An exposed strand beside a helix sets a mixed problem: greasy side chains ask to be covered, while acidic and basic ones sit among them and ask for partners of opposite charge. The strand's backbone can also pair with a binder loop. The target was a bacterial ACT domain-containing protein, or one domain of it; ACT domains are small regulatory modules that often bind amino acids. The binder was a nanobody, whose three variable loops (CDR1 to CDR3) make most of the contact. Every structure and every verdict below was computed; no affinity was measured.

Target sequence: VYDVTLDLTISNDAGVLGRVCSLIGEHKANISDLRFVDRKPDFYRLLVEVELRGISHLHQVMTALDAETAIAQVTRSRDPSLRP

Starting nanobody sequence: QVQLQESGGGLVQAGGSLRLSCAASGRTSSIFAVGWFRQAPGKEREFVAAILASVGLTKYVDSVKGRFTISRDNSKNTVYLEMNSLKPEDTAVYYCGANAENLRWSSRAEHYDYWGQGTQVTVSS

Computed backbone of the complex, before any changes:
Amino acid sequence: VYDVTLDLTISNDAGVLGRVCSLIGEHKANISDLRFVDRKPDFYRLLVEVELRGISHLHQVMTALDAETAIAQVTRSRDPSLRP
Amino acid sequence: QVQLQESGGGLVQAGGSLRLSCAASGRTSSIFAVGWFRQAPGKEREFVAAILASVGLTKYVDSVKGRFTISRDNSKNTVYLEMNSLKPEDTAVYYCGANAENLRWSSRAEHYDYWGQGTQVTVSS
Repeated sequence: VYDVTLDLTISNDAGVLGRVCSLIGEHKANISDLRFVDRKPDFYRLLVEVELRGISHLHQVMTALDAETAIAQVTRSRDPSLRP
Repeated sequence: QVQLQESGGGLVQAGGSLRLSCAASGRTSSIFAVGWFRQAPGKEREFVAAILASVGLTKYVDSVKGRFTISRDNSKNTVYLEMNSLKPEDTAVYYCGANAENLRWSSRAEHYDYWGQGTQVTVSS
């Protein structure tokens, strides 16, 4: 099991957080930590720590998130920790 | 400001059940996440369960999966922990923690800003 932090830029529309959580769960990844870190008028930054089985699994999850219209950007955080 | 008060603790025989309540007051509409934690004497506070308020996403420590259920009743501003099939190892003071302004949901006690006073759960064999 890998702990990977995903850095998402998402629209501030109602239900987008739920959609993010649903997409990750549909691809059999567990969310271990979740935090909003920046809120701008048009977009929010969301850090999600996910438990993954490997690089192939990470690719599947990121591809699914990247395809979603409400998610403007998906990157892997270089810092693996959400801890302050 | 959010204030939390736990209730529902007590003495129960092994195999029994209890339901803990975490009643919230103050600016309760801003609550983002609620977690249950427990602390046995001489040990560190341990994660039990957490719920992400708006989505209803839940997470449990492995030792309680299938036995404990966290839920929220928004009409009463209360989060519950239903504890079934209790074991002596579940004996601890149970605390609820919550985040409101800090928009974080996690299994780590140091990430939660508001805390109740705790309620004692004792499971006898």

Residues are numbered sequentially along each chain as shown, not by an antibody scheme. In the starting model, nanobody Phe32 (CDR1) covered target Leu17, Leu34 and Phe36. From CDR2, Val55 sat on Leu17 and Gly18, Leu57 on Cys21 and Ile31, and Lys59 on Ser32. CDR3 ran along the target strand, with backbone hydrogen bonds from Leu103 to Phe36 and from Trp105 to Leu34. This was the first running best.

The first candidate combined Leu52 to Phe, Leu103 to Arg and Ser106 to Asn. Leu52 had only grazed target Leu17, Cys21 and Leu34; Leu103 covered Phe36 and Arg39 besides its backbone bond; Ser106 lay against Asp33. The candidate underperformed in silico by a wide margin, and the running best stayed. The model no longer placed the nanobody with confidence, so no new contacts could be read. Arg103 may have suffered from bringing positive charge towards target Arg39.

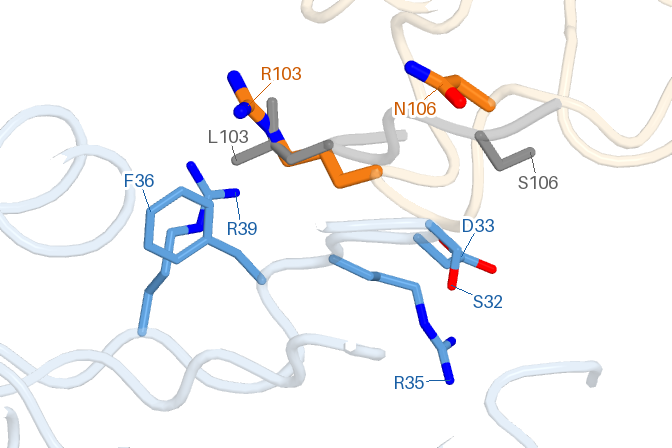
Leu103 to Arg and Ser106 to Asn, laid onto the earlier pose, with the old side chains in gray, the new ones in orange and target Ser32, Asp33, Arg35, Phe36 and Arg39 in blue. Only one of the repeated predictions is pictured each time, with dashes for its possible hydrogen bonds; the text goes by what most predictions agree on, which may be fewer bonds.

Next came Val55 to Thr, Lys59 to Ile and Trp105 to Ala, again on the starting design. Val55 and Lys59 made the CDR2 contacts already described, and Trp105 added packing on target Ile31 to its backbone bond. Predicted binding was greatly reduced, and none of the three was kept. The binding pose was lost to the model. Ala105 offers far less surface than Trp for covering Ile31, a plausible part of the loss.

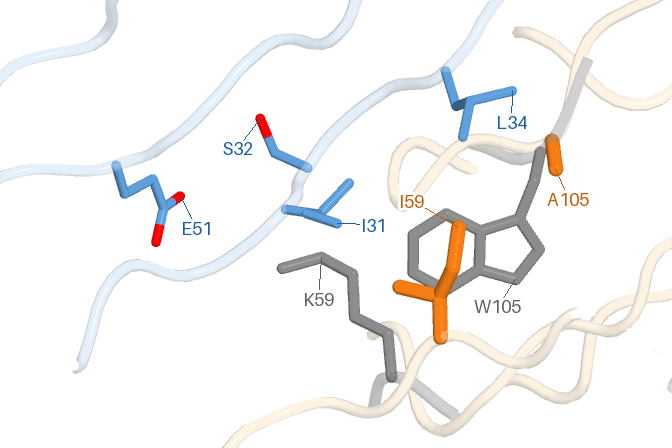
Trp105 to Ala and Lys59 to Ile, with target Ile31, Ser32, Leu34 and Glu51.

The third candidate carried Phe32 to Tyr, Leu103 to Tyr and Arg104 to Trp. Arg104 had been busy: a salt bridge with target Asp33, packing on Arg35 and Leu82, and a side-chain hydrogen bond to the backbone of Leu82, all despite the like charge of nearby Arg35. The modelled interaction became much weaker, and the starting design remained the running best. No dependable arrangement emerged. Trp104 could not have replaced the charge pairing with Asp33, which may have mattered.

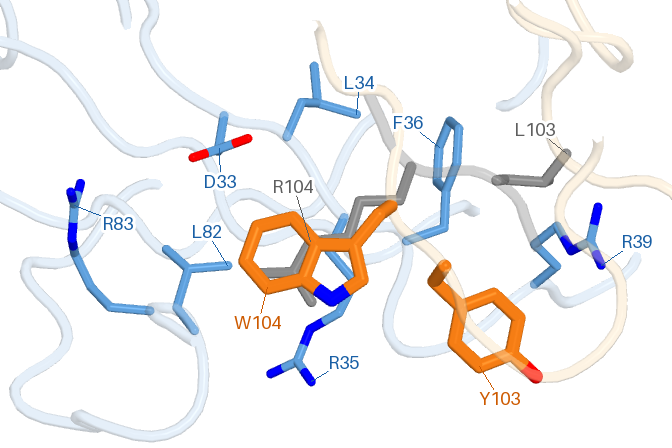
Arg104 to Trp and Leu103 to Tyr, with target Asp33, Leu34, Arg35, Phe36, Arg39, Leu82 and Arg83.

Another candidate tested Ser54 to Trp, Lys59 to Phe and Arg104 to Tyr. Ser54, in CDR2, only brushed target Leu17; Lys59 and Arg104 held the contacts given above. It fell far behind the running best, which did not change. With the pose uncertain, the cause could not be assigned to one mutation, though three bulky rings may simply have been hard to fit together.

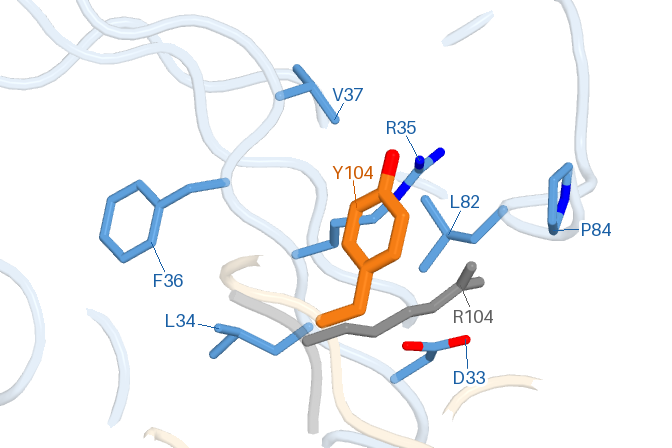
Arg104 to Tyr, laid onto the earlier pose, with target Asp33, Leu34, Arg35, Phe36, Val37, Leu82 and Pro84.

Leu57 to Phe, Ser107 to Leu and His111 to Leu followed. Leu57 packed on target Cys21 and Ile31, Ser107 was marginal to Ser32, and His111 skirted Asp33, Arg83 and Pro84. This candidate outperformed the running best in silico and replaced it, so all three mutations were carried forward. Phe57 kept both of its neighbors, while Leu107 now packed on Ser32 and shared a backbone hydrogen bond with it. Leu111 stayed marginal to Asp33. Elsewhere, Leu52 packed on Leu17, Lys59 hydrogen-bonded to Asn30, and Arg104 packed on Asp33. The larger aromatic surface of Phe57 probably suited its greasy surroundings, but the three changes were not separated.

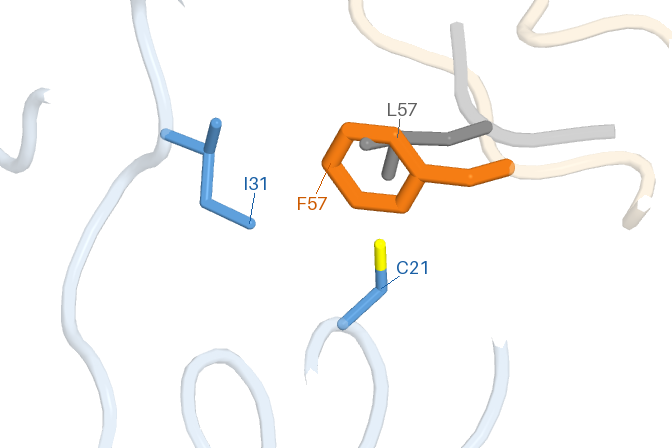
Leu57 to Phe, with target Cys21 and Ile31.

On that new background came Val55 to Ile, Arg104 to His and Leu111 to Asn. Val55 still packed on target Leu17 and Gly18, Arg104 paired with Asp33 beside like-charged Arg35, and Leu111 had little contact. Predicted binding was improved again, and this candidate became the running best with all three mutations. Ile55 held the same two neighbors; His104 and Asn111 each hydrogen-bonded to Asp33. Packing on Leu34 by Phe32 and Trp105 was lost. Polar groups facing an acid may have outweighed that cost.

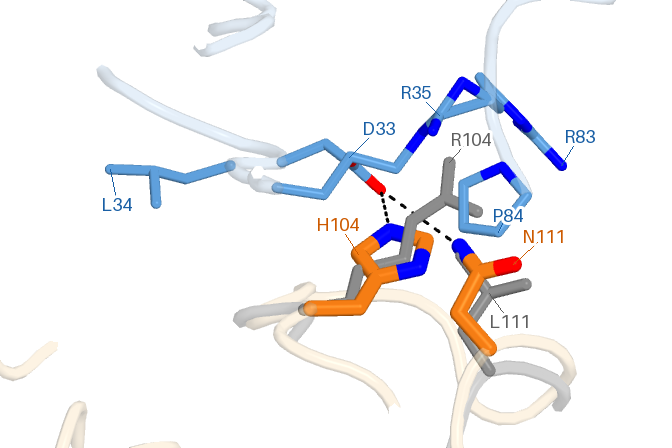
Arg104 to His and Leu111 to Asn, with target Asp33, Leu34, Arg35, Arg83 and Pro84.

Leu103 to Gly, His104 to Arg and Leu107 to Ser were then tried together. Leu103 still covered target Phe36 and Arg39, His104 bonded to Asp33, and Leu107 lay on Ser32. The candidate underperformed severely in silico and was dropped. Its interface could not be modelled reliably. Gly103 has no side chain with which to cover Phe36, a likely contributor.

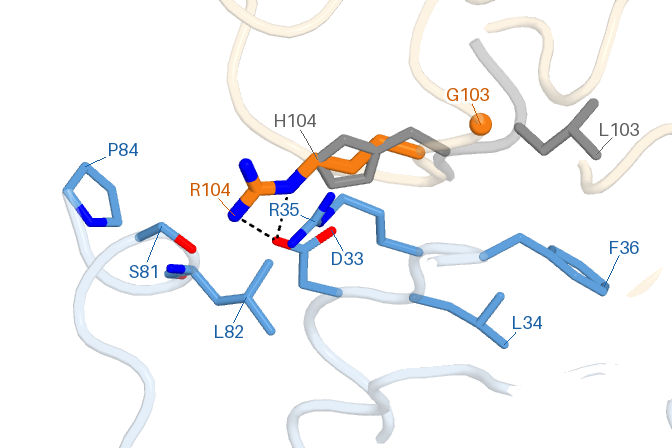
His104 to Arg and Leu103 to Gly, with target Asp33, Leu34, Arg35, Phe36, Ser81, Leu82 and Pro84.

The next set was Ser54 to Ile, Leu103 to Lys and Arg108 to Gly. Ser54 was still peripheral, Leu103 kept its contacts, and Arg108 formed salt bridges with target Asp33 and Glu49. The modelled interaction weakened drastically, leaving the running best in place. No new contacts could be trusted. Gly108 could not have supplied the charge that paired with those two acids.

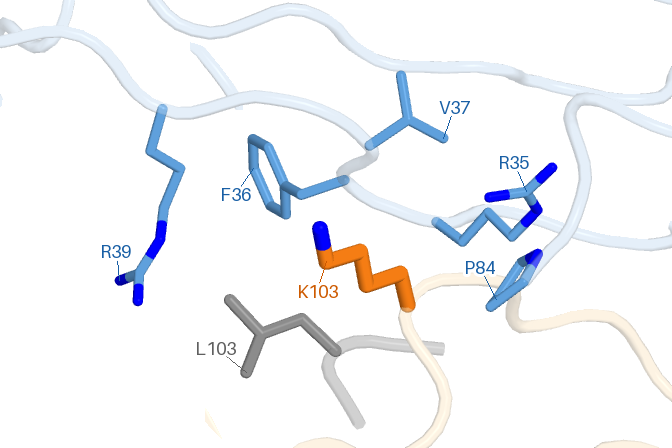
Leu103 to Lys, laid onto the earlier pose, with target Arg35, Phe36, Val37, Arg39 and Pro84.

Phe57 to Leu, His104 to Arg and Leu107 to Ser reversed three mutations adopted earlier. Phe57 packed on target Cys21 and Ile31, His104 on Asp33 and Arg35, and Leu107 on Ser32. Predicted binding was reduced, though less drastically than in the earlier failures, and the running best stood. Here the pose survived. Leu57 kept Cys21 but lost Ile31; Arg104 regained its salt bridge with Asp33 and its like-charged neighbor Arg35; Ser107 kept the backbone bond to Ser32 and added a side-chain one. Lys59 exchanged its bond to Asn30 for packing on Ser32 and a salt bridge with Glu51. Thinner apolar cover at 57 and 107 may explain part of the drop.

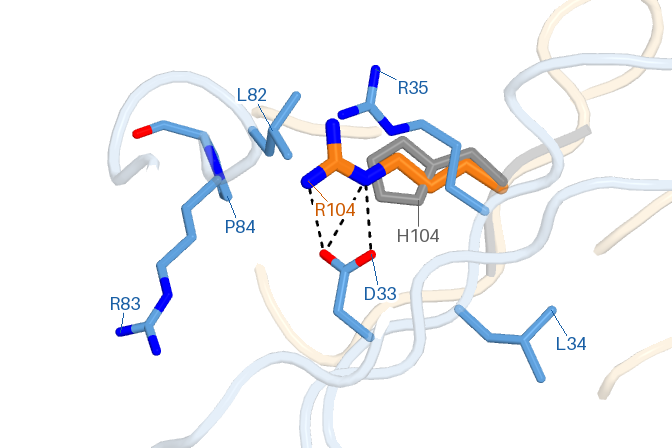
His104 to Arg, with target Asp33, Leu34, Arg35, Leu82, Arg83 and Pro84.

Phe57 to Glu, His104 to Leu and Trp105 to Tyr made up another candidate. In the running best, Trp105 packed on target Ile31, Ser32 and Asp33 as well as holding its backbone bond to Leu34. The result was far worse in silico, and nothing was carried forward. The model lost confidence in the complex. Glu57 would have set a negative charge against greasy Cys21 and Ile31, a poor match.

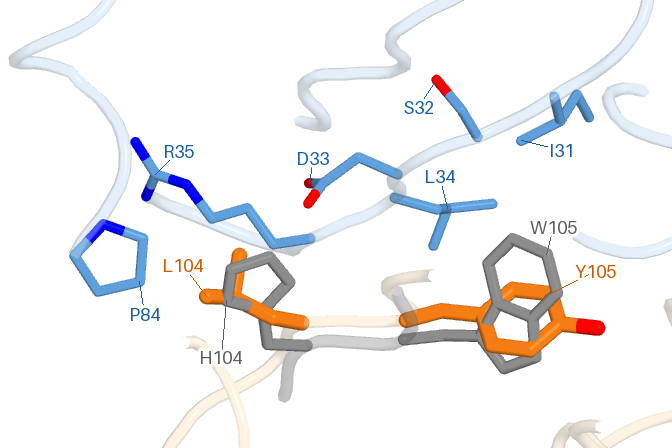
Trp105 to Tyr and His104 to Leu, laid onto the earlier pose, with target Ile31, Ser32, Asp33, Leu34, Arg35 and Pro84.

Lys59 to Leu, Trp105 to Tyr and Asn111 to Tyr came next. Lys59 and Asn111 had hydrogen bonds to target Asn30 and Asp33. The candidate trailed the running best by a large margin and was set aside. It gave no firm pose to inspect. Leu59 has no polar group in its side chain to offer Asn30, which may have added to the loss.

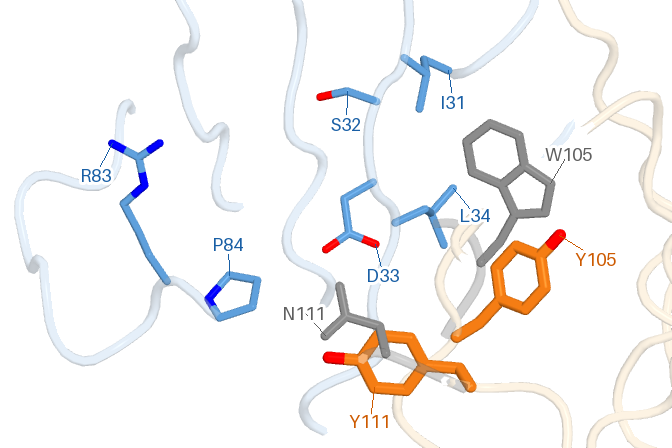
Trp105 to Tyr and Asn111 to Tyr, with target Ile31, Ser32, Asp33, Leu34, Arg83 and Pro84.

A further candidate joined Ile55 to Pro, Leu107 to Gln and Arg108 to Thr, touching the packing on target Leu17 and Gly18, the contacts with Ser32, and the salt bridges with Asp33 and Glu49. Predicted binding was much reduced, so the running best was retained. The new interface was unresolved. Thr108, like Gly108 before it, carries no charge to pair with the acids.

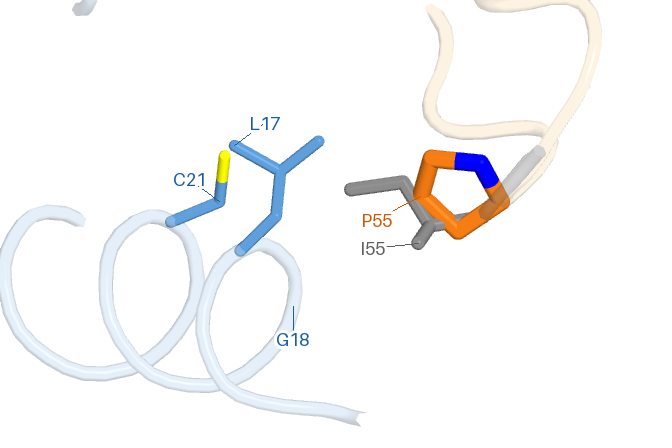
Ile55 to Pro, laid onto the earlier pose, with target Leu17, Gly18 and Cys21.

Trp105 to Tyr, Leu107 to Gln and Arg108 to Asn altered three neighboring CDR3 contacts: those with target Ile31 to Leu34, with Ser32, and with the acids Asp33 and Glu49. Again the modelled interaction was far weaker, and the running best was unchanged. The pose could not be relied on. Tyr105 is aromatic but smaller than Trp, so reduced cover is one possible reason.

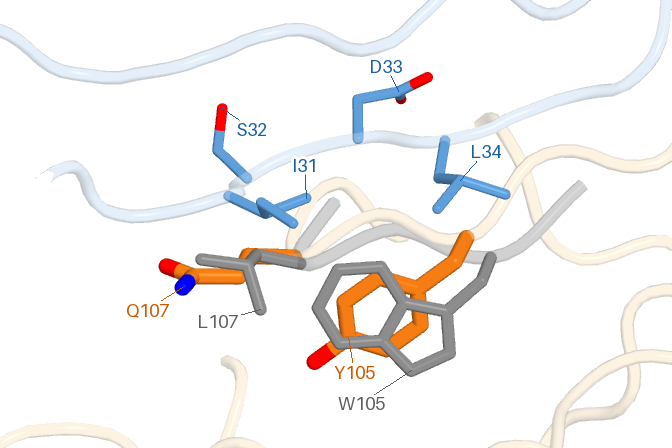
Trp105 to Tyr and Leu107 to Gln, laid onto the earlier pose, with target Ile31, Ser32, Asp33 and Leu34.

Asn102 to Gly was combined with His104 to Arg and Leu107 to Ser. Asn102 had no steady contact with the target; the other two kept their roles at Asp33, Arg35 and Ser32. The candidate underperformed heavily in silico and was discarded. The pair at 104 and 107 had cost less, with the pose intact, when joined to Phe57 to Leu. That comparison casts suspicion on Gly102, but contacts do not explain why; added loop flexibility is a guess.

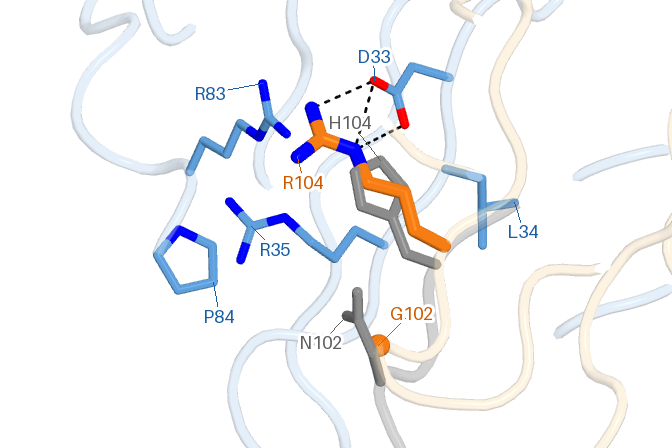
His104 to Arg and Asn102 to Gly, with target Asp33, Leu34, Arg35, Arg83 and Pro84.

Ser54 to Ala, Phe57 to Ser and Leu107 to Glu were introduced together. Ser54 barely met target Leu17, whereas Phe57 covered Cys21 and Ile31 and Leu107 lay on Ser32. The predictions placed this candidate far below the running best, which was kept. No credible pose remained. Small, polar Ser57 would cover the greasy pair poorly, a probable share of the damage.

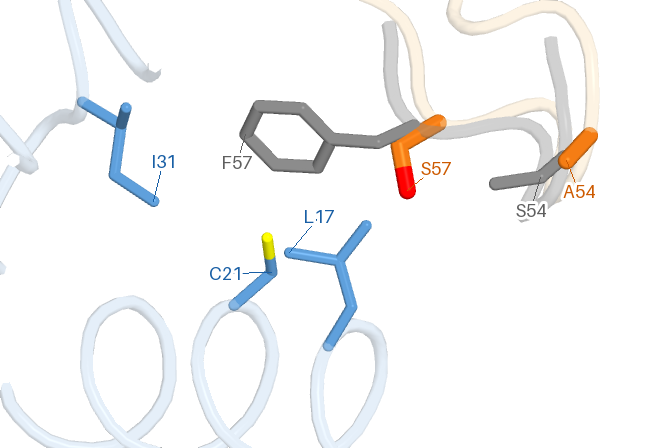
Phe57 to Ser and Ser54 to Ala, laid onto the earlier pose, with target Leu17, Cys21 and Ile31.

Leu103 to Glu, Leu107 to Gln and Asn111 to Tyr affected the contacts with target Phe36 and Arg39, with Ser32, and with Asp33. The candidate was far weaker by prediction and did not displace the running best. This time the pose was readable. Glu103 kept its backbone bond and packing on Phe36 and gained a salt bridge with Arg39; Gln107 kept both contacts with Ser32; Trp105 gained packing on Leu34. Tyr111 lost the hydrogen bond to Asp33, but that alone hardly accounts for so large a drop, and the contacts leave it largely unexplained.

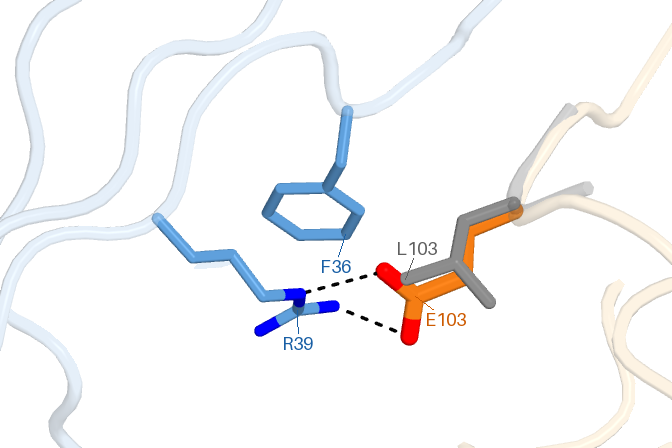
Leu103 to Glu, with target Phe36 and Arg39.

Ile55 to Val, His104 to Arg and Trp105 to Tyr were the mutations in one more candidate. They replaced the side chains over target Leu17 and Gly18, beside Asp33 and Arg35, and across Ile31 to Asp33. Predicted binding fell sharply, and the running best held. The model offered no reliable contacts. Arg104 would again have brought positive charge near Arg35, one possible penalty among three changes.

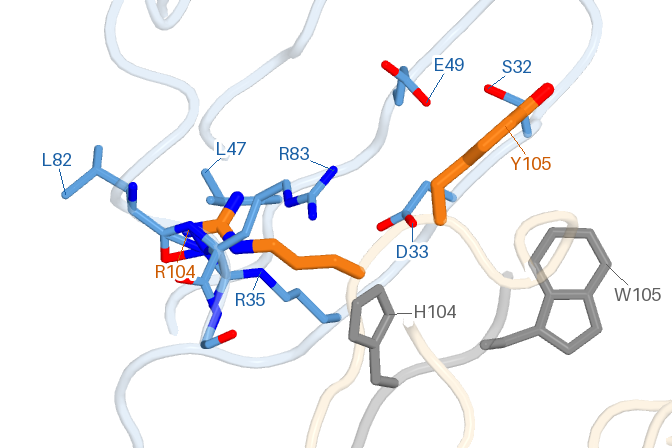
Trp105 to Tyr and His104 to Arg, laid onto the earlier pose, with target Ser32, Asp33, Arg35, Leu47, Glu49, Leu82, Arg83 and Pro84.

The overall best was therefore the candidate that brought in Ile55, His104 and Asn111 on top of Phe57 and Leu107. It outperformed the starting nanobody in silico by a large margin, with a confidently predicted interface.

Best nanobody sequence: QVQLQESGGGLVQAGGSLRLSCAASGRTSSIFAVGWFRQAPGKEREFVAAILASIGFTKYVDSVKGRFTISRDNSKNTVYLEMNSLKPEDTAVYYCGANAENLHWSLRAENYDYWGQGTQVTVSS

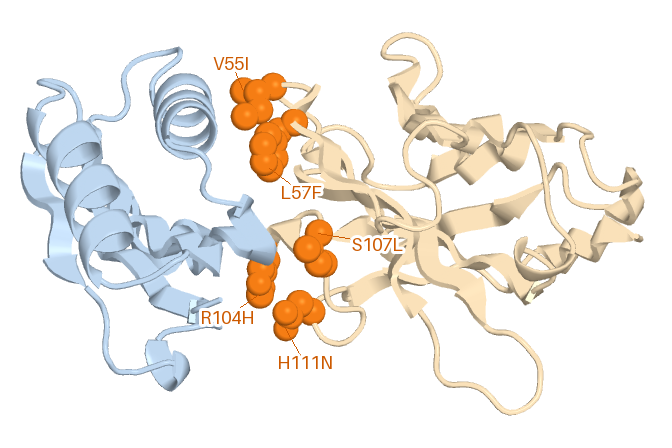
The whole complex, with the target in pale blue, the nanobody in pale orange and the side chains that differ from the start as orange spheres.

The predictions favor a binder that covers the greasy patches and answers the acids between them. In CDR2, position 55 favored a branched apolar side chain, Ile, over target Leu17 and Gly18, and position 57 favored Phe over Cys21 and Ile31; Glu and Ser at 57 appeared only in candidates that fared far worse. Lys59 was best left polar, since Ile, Phe and Leu there all came with large losses. In CDR3, Leu103 over Phe36 and Trp105 over Ile31 looked like anchors: no replacement at either was ever carried forward, not even Glu103 with its new salt bridge or aromatic Tyr105. Around Asp33, the favored partners were His104, Asn111 and a positively charged Arg108, which also reached Glu49. Leu107 suited Ser32 better than Ser, Gln or Glu did, as far as combined mutations can show. What to avoid is uncharged residues at 108, Gly at 102 or 103, and extra positive charge near Arg35 and Arg39. Because mutations always came in threes, these are preferences of position and chemistry, not measured contributions of single residues.